The starting design is a 68-residue helical minibinder that sits against a chemotaxis phosphatase CheX-like domain-containing protein from Desulfuromonadaceae.

Target: MDFSAAIIDATSDVFSTMIMLDAIPGSPLTEKMLSFNESISGMLGFSGDIKGMLRIHCPDRVAMAITGSLLGMEVDQIDDDVNDAIGEIANMVAGGLKVNLAKHNKSIELSIPTAIGGKFYTVHSLARAERVTIPFAMAAGQMLVELEFVSAK

Starting binder: GKEKLKLFRELIKKFKKANLSKEEIKALYQFIKKEIKKIIKKVKDEEEKKEWKELAKEFFKIVWELLR

Backbone model:
Amino acid sequence: MDFSAAIIDATSDVFSTMIMLDAIPGSPLTEKMLSFNESISGMLGFSGDIKGMLRIHCPDRVAMAITGSLLGMEVDQIDDDVNDAIGEIANMVAGGLKVNLAKHNKSIELSIPTAIGGKFYTVHSLARAERVTIPFAMAAGQMLVELEFVSAK
Amino acid sequence: GKEKLKLFRELIKKFKKANLSKEEIKALYQFIKKEIKKIIKKVKDEEEKKEWKELAKEFFKIVWELLR
């Protein structure tokens, strides 16, 4: 199964149908540690035939652009609406991934989404987990969609 | 006002139950989203604006479930 293609398909579908902002995928990143400045990360866990985390990392300006498009209004500060929106985007992308996995006879269950944000934080790859990180170029900046997982058994 | 908010809530309920094609769902979503955007720009009462934002979020989730 090509997880890069699955992430690109799920993310592009959400952005073209629901958000209506251009999000152009790039080549997978290979870095084991990612650093974020003035950013929000939406995330959720999943379990089943594979288990792990899906994360969407957005610079604040990208998060505000996504939220503004979703709500149909200008958004110029980080607030609960932005945190909620980024969590929901993670949920929708994970939902698309779940559908793709089901086509390959793999089943997963999704957790409730969470969002975190801050001035500076890092995300580290843990041992024994596979990671696929796809950058998406947007007018407001670069968004990352990250899948970290292990196969069950 | 609040009459429009009630109308849109009823519209969204009917949208959930309608047997629409995915193309119809996408087109209606984009149209209704634009109408909600126009309304939010005109609303001055902060409590009413909050209700419209919550409706926009709810509508988005419903449409996503239908397109999935």

The binder's second helix runs past target T17, M18 and M20 and reaches the stretch from S69 to G72. Its third helix sets F60 and W64 on a hydrophobic patch made of target V14, M18, L70 and M92, while nearby binder lysines pair with target D81, D84 and E88.

All structures and binding effects here are computed predictions, not laboratory measurements. Substitutions are always in the binder, and each variant is compared with its parent, the best design so far.

## K33S/I40E

Binder K33 hydrogen-bonds to the target backbone at M18 and S69 and rests against M20 and L70. Binder I40 grazes target L71 and M73. Does K33→S/I40→E undermine what the parent already does well?

Prediction: Yes, it undermines it. The variant has no reliable placement on the target, so contacts cannot explain the loss. Serine may be too short, or glutamate unwelcome beside nonpolar residues.

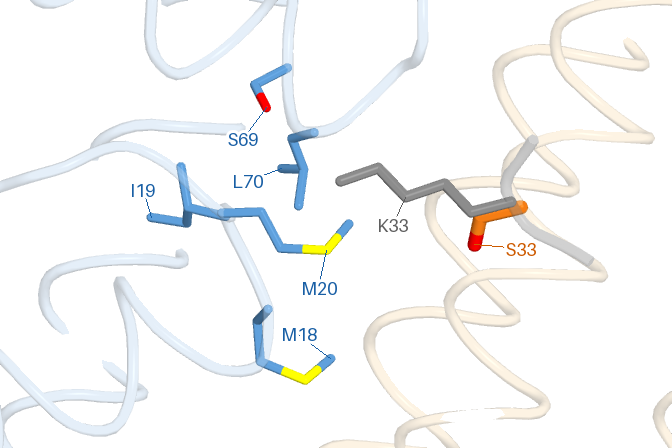
K33→S laid onto the parent's pose, with the old side chain gray, the new one orange, and target residues including M18, S69 and L70 blue. The close-ups each come from a single predicted structure, whose polar contacts are dashed; the text follows the consensus of the predictions, so the two can differ.

## F60Y

Binder F60 lies against target M18, L70 and M92. If we swap in F60→Y, does the binder hold on any differently?

Prediction: Yes, it holds on far better, and this variant becomes the parent. Y60 keeps target L70 and M92, leaves M18, and adds L71 and E88. Binder Y29, K33 and A56 also gain contacts along target L70 to G72. Tyrosine plausibly suits this border between oily and charged surface because its ring carries a polar tip.

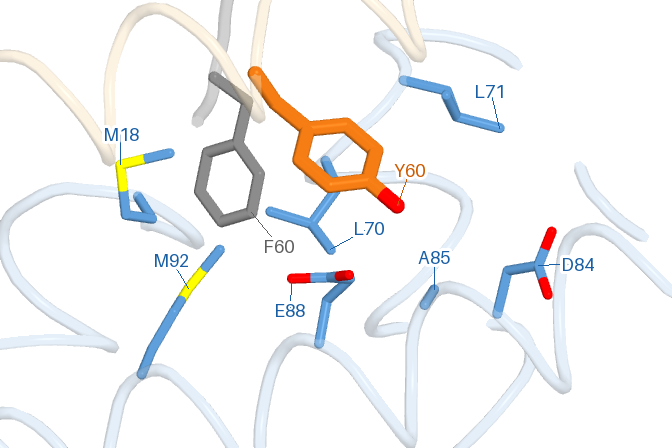
F60→Y with target residues including M18, L70, L71, E88 and M92.

## E54P/L67F

Binder E54 sits near the like charge of target D81, and binder L67 brushes target T17 and M18. Might E54→P/L67→F make this a weaker binder?

Prediction: Not weaker, just about equivalent, so the parent stays. F67 settles against target T17 and M18, while P54 makes no lasting contact. Proline's strain on the helix may cancel any benefit from added packing and reduced repulsion.

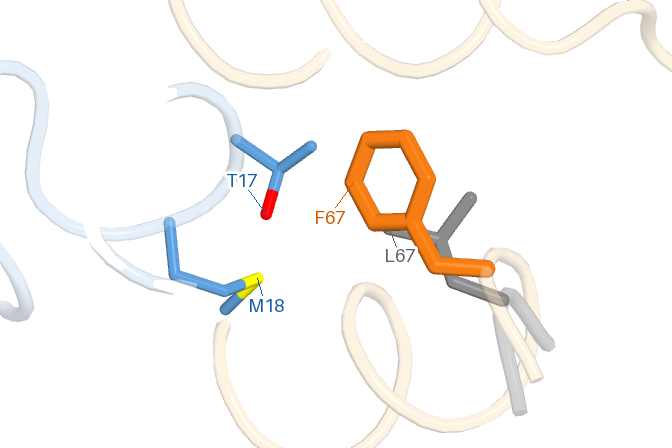
L67→F beside target T17 and M18.

## F15L/V63A

Binder F15 has no stable contact with the target, while V63 leans on target M18. Consider F15→L/V63→A. Does it raise, lower or preserve binding?

Prediction: It raises it, and both substitutions carry forward. L15 stays off the interface, and A63 only skims target M18. Binder Q30 gains a hydrogen bond to the target's S16 backbone, and binder K33 shifts from target G72 to M20 and L70. A smaller residue at 63 may let the helices settle differently, though neither substitution is tested alone.

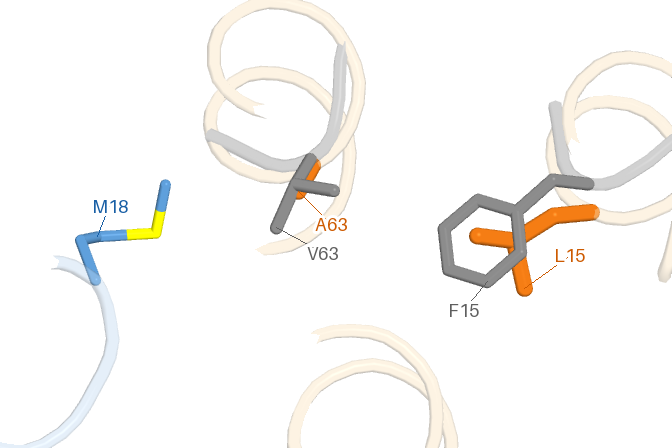
V63→A and F15→L, shown with target M18.

## Y29I/A56P

Binder Y29 touches target M18 and hydrogen-bonds to its backbone, while binder A56 sits against target L71. Is the binder improved by Y29→I/A56→P?

Prediction: It appears not; binding worsens sharply. No dependable pose emerges. Isoleucine lacks tyrosine's ring and hydroxyl, and proline could distort the third helix where it meets the target, so either may be responsible.

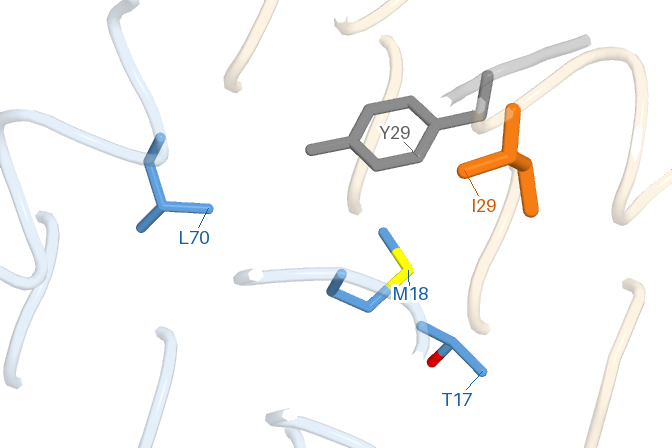
Y29→I with target T17, M18 and L70.

## Q30D/A63L

Binder Q30 hydrogen-bonds to the target backbone at S16 and T17 and touches M20. Binder A63 lightly meets target M18. Does Q30→D/A63→L render the binder less effective?

Prediction: Yes, far less effective. D30 keeps target M20 but loses both hydrogen bonds, and L63 finds no steady partner. Aspartate is shorter than glutamine and lacks its hydrogen-donating amide, a likely cost, although extra bulk at 63 may contribute.

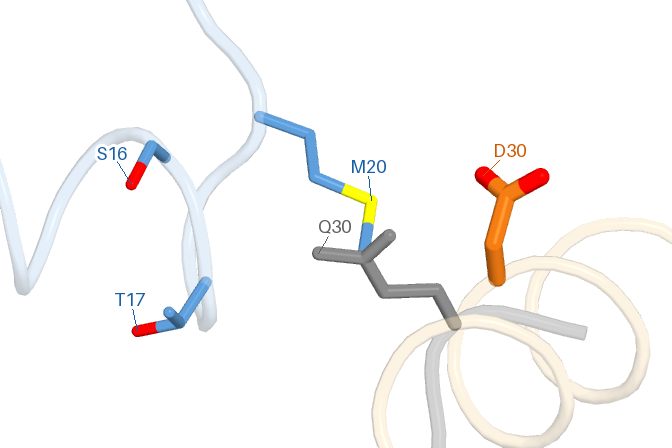
Q30→D with target S16, T17 and M20.

## K57R/A63E

Binder K57 lies along target L71 and forms a salt bridge with D81, while binder A63 borders target M18. Does K57→R/A63→E undermine the parent's grip?

Prediction: Yes, severely. The variant cannot be placed with confidence, leaving no contacts to interpret. Arginine preserves the positive charge, so the likelier suspect is glutamate beside a nonpolar methionine.

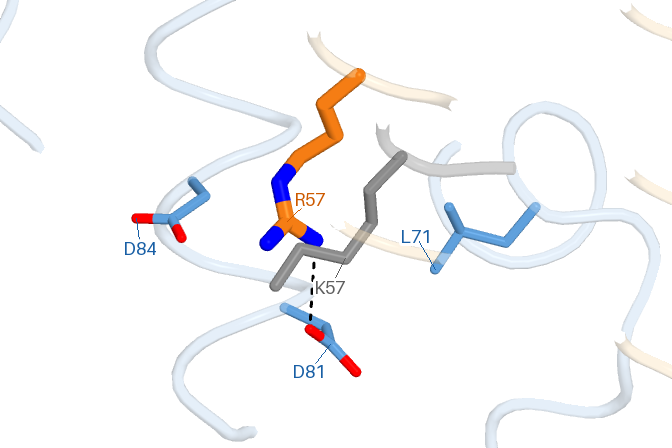
K57→R with target L71, D81 and D84.

## K34F/K37L

Binder K34 just reaches target M20, and binder K37 rests on target G72. With K34→F/K37→L swapped in, does the binder's hold change?

Prediction: Yes, it loses much of its hold. L37 still meets target G72, but F34 makes no lasting contact, and binder Q30 loses its hydrogen bond to target T17. These modest shifts do not fully explain so large a drop.

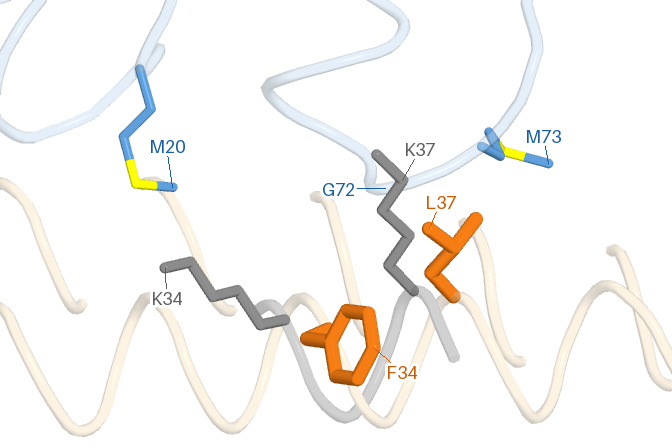
K37→L and K34→F with target M20, G72 and M73.

## Q30M

Binder Q30 combines contact with target M20 and hydrogen bonds to the S16 and T17 backbone. Would Q30→M make this a weaker binder?

Prediction: Yes, a weaker binder. M30 retains target M20 but forms neither hydrogen bond, and other binder contacts with target L70, L71 and M73 fall away. This single substitution suggests that glutamine's amide matters, since similar length alone does not replace it.

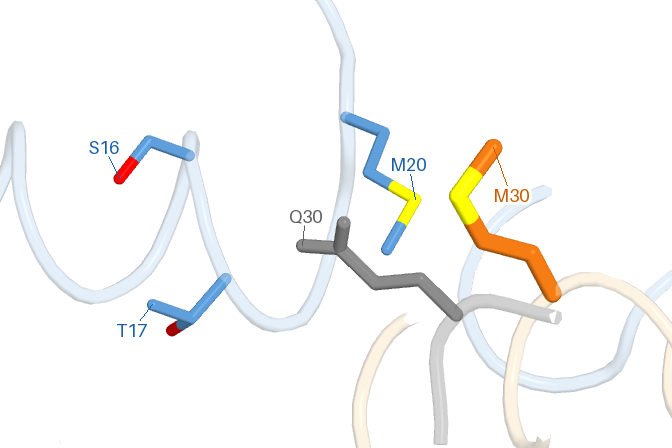
Q30→M beside target S16, T17 and M20.

## K49L

Binder K49 lies against target M73, in a loop. Consider K49→L. Does binding rise, fall or hold steady?

Prediction: It holds about steady, and the parent is kept. L49 touches the same methionine, suggesting that this contact does not depend on lysine's charge.

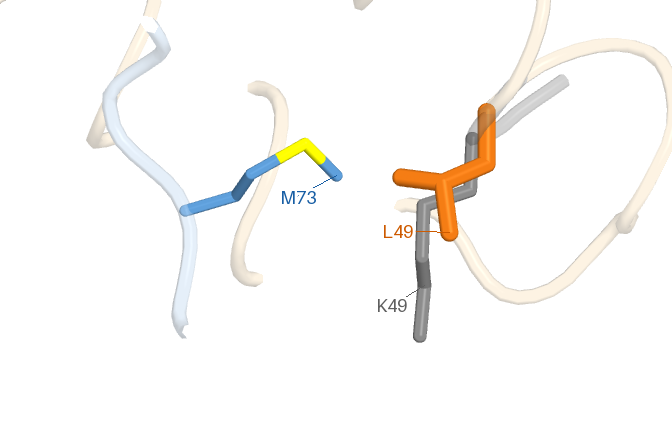
K49→L beside target M73.

## I40F/W64R

Binder I40 contacts target M73, and binder W64 covers target V14, M18 and M92. Is the binder improved by I40→F/W64→R?

Prediction: It appears not; binding becomes far worse. F40 keeps target M73, but R64 leaves the hydrophobic patch to pair with target D84 and touch E88. The new salt bridge probably cannot repay the loss of tryptophan's broad nonpolar contact, though F40 may share the blame.

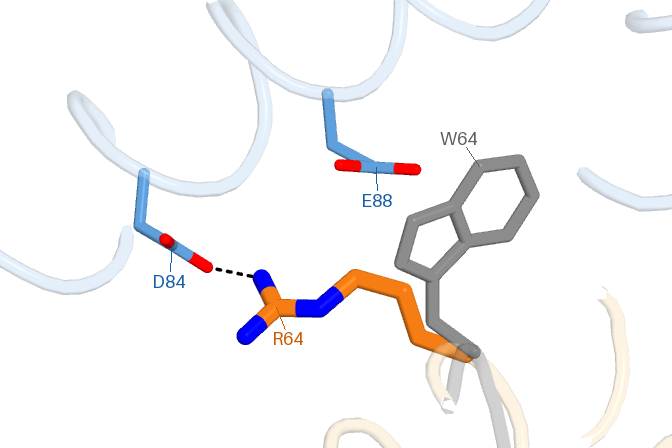
W64→R with target D84 and E88, the parent laid onto the variant's pose.

## K33G/K61V

Binder K33 hydrogen-bonds to the target backbone at M18, I19 and S69 and lies against M20 and L70. Binder K61 touches target E88. Does K33→G/K61→V make the binder less effective?

Prediction: Yes, less effective. Neither new residue keeps a stable contact, and binder Y60 loses target M92. Both replacements probably lack the necessary reach, and glycine may also loosen the helix.

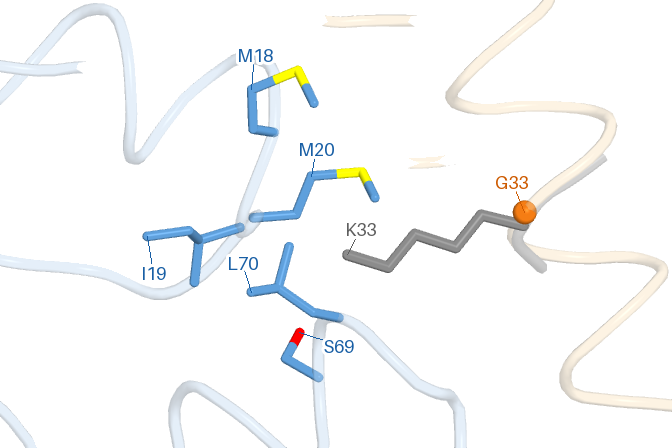
K33→G with target M18, I19, M20, S69 and L70.

## I40V

Binder I40 rests on target M73. Does trimming it with I40→V undermine the parent?

Prediction: No, it keeps pace, and the parent stays. V40 only grazes target M73, while several backbone hydrogen bonds rearrange elsewhere. Close packing here seems dispensable.

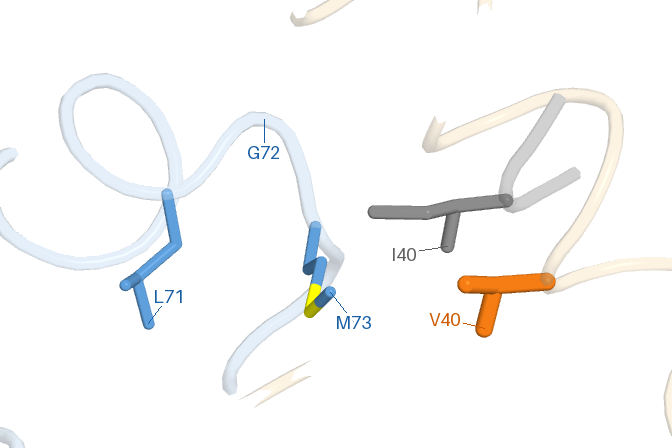
I40→V with target L71, G72 and M73.

## I36M/K61R

Binder I36 has no regular partner on the target, while K61 meets target E88. If we swap in I36→M/K61→R, does the binder hold on differently?

Prediction: Yes, it holds on better, making this the new parent. M36 has no steady contact either, and R61 only brushes target E88. Binder K33 trades a backbone hydrogen bond at target M18 for one at L70. The contacts do not clearly explain the gain or show which substitution supplies it.

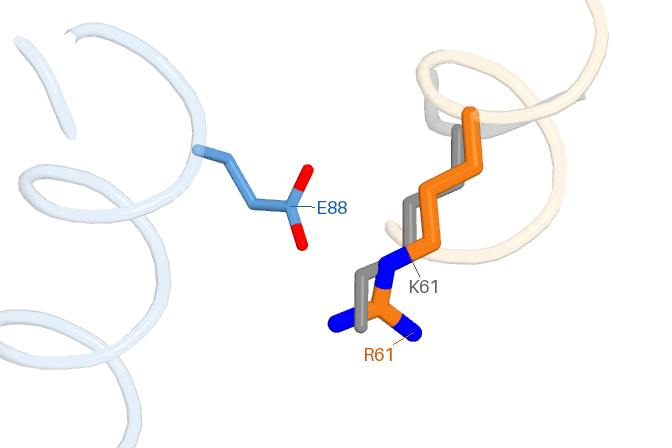
K61→R beside target E88.

## Y29F/K34L

Binder Y29 rests on target M18 and hydrogen-bonds to its backbone, while binder K34 skims target M20. Could Y29→F/K34→L weaken the binder?

Prediction: Yes, it is much weaker. F29 still touches target M18 but loses the hydrogen bond, and L34 has no lasting contact. Binder Q30 and K33 also lose bonds to target S16 and L70, respectively. The missing hydroxyl may matter, but so may K34, whose earlier hydrophobic replacement also accompanies a large loss.

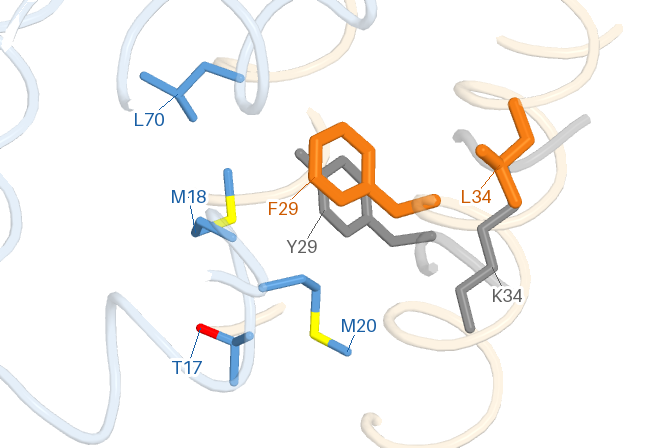
Y29→F and K34→L with target T17, M18, M20 and L70.

## K33M

Binder K33 now touches target M20 and L70 and hydrogen-bonds to the S69 and L70 backbone. Consider K33→M. Does it raise, lower or preserve binding?

Prediction: It roughly preserves it, so lysine stays. M33 makes light contact with target M20 and S69 through G72, without the hydrogen bonds. Binder Y29 also loses its bond to target M18. Set beside the serine and glycine variants, this suggests that length matters more than charge at 33.

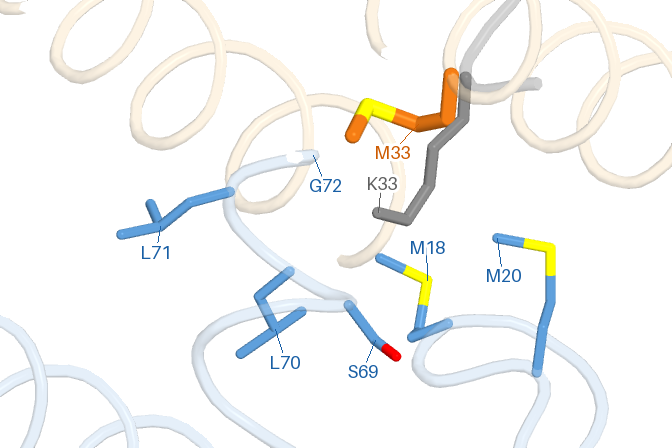
K33→M with target M18, M20 and S69 through G72.

## K49V/R61H

Binder K49 and R61 make only glancing contact with target M73 and E88, respectively. Is the binder improved by K49→V/R61→H?

Prediction: It appears not; binding worsens. V49 still grazes target M73 and H61 sits more fully against target E88, but binder Y60 loses target M92. The variant with valine at 61 loses that contact too, hinting that a long, positive side chain here helps position the helix.

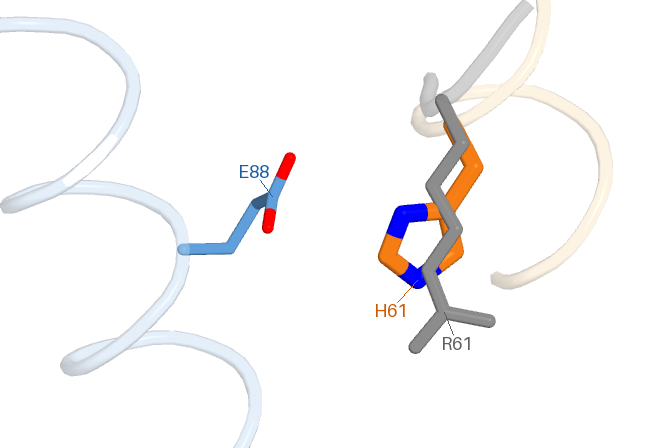
R61→H beside target E88.

## What this target wants

The best design carries F15→L/I36→M/F60→Y/K61→R/V63→A. It has a confidently modelled interface and is predicted to bind far better than the start.

Final binder: GKEKLKLFRELIKKLKKANLSKEEIKALYQFIKKEMKKIIKKVKDEEEKKEWKELAKEFYRIAWELLR

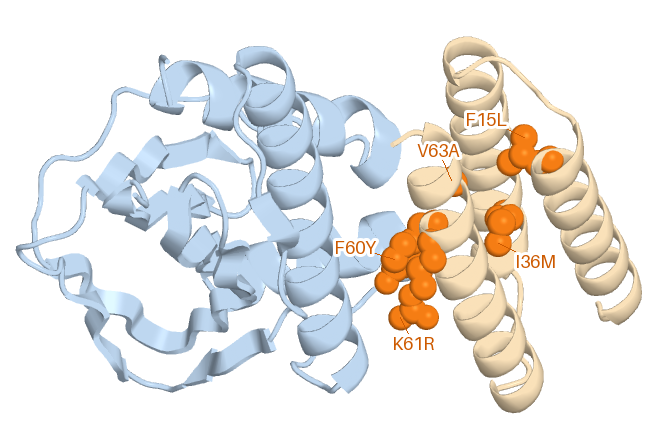
The final complex, with the target pale blue, the binder pale orange, and side chains that differ from the start as orange spheres.

On the binder's third helix, the predictions favor two aromatic residues: W64 over target V14, M18 and M92, and Y60 where target L70 and M92 meet E88. That tyrosine is the only gain traced to a single substitution. Binder K53 and K57 supply salt bridges to target D81. Alanine at binder position 63 and arginine at 61 also look favorable, though each arrives with a second substitution.

On the second helix, the predictions favor Y29 against target M18, Q30 with its amide bonded to the target backbone, and a long side chain, lysine or methionine, at 33. Binder positions 40 and 49 tolerate valine and leucine, respectively.

The predictions argue most directly against removing the binder's Q30 amide. With less certainty, because the evidence comes from paired substitutions, they also discourage charge at 63 or 64, short residues at 33 or 61, replacing Y29, hydrophobic replacements for K34 and K37, and proline at 56.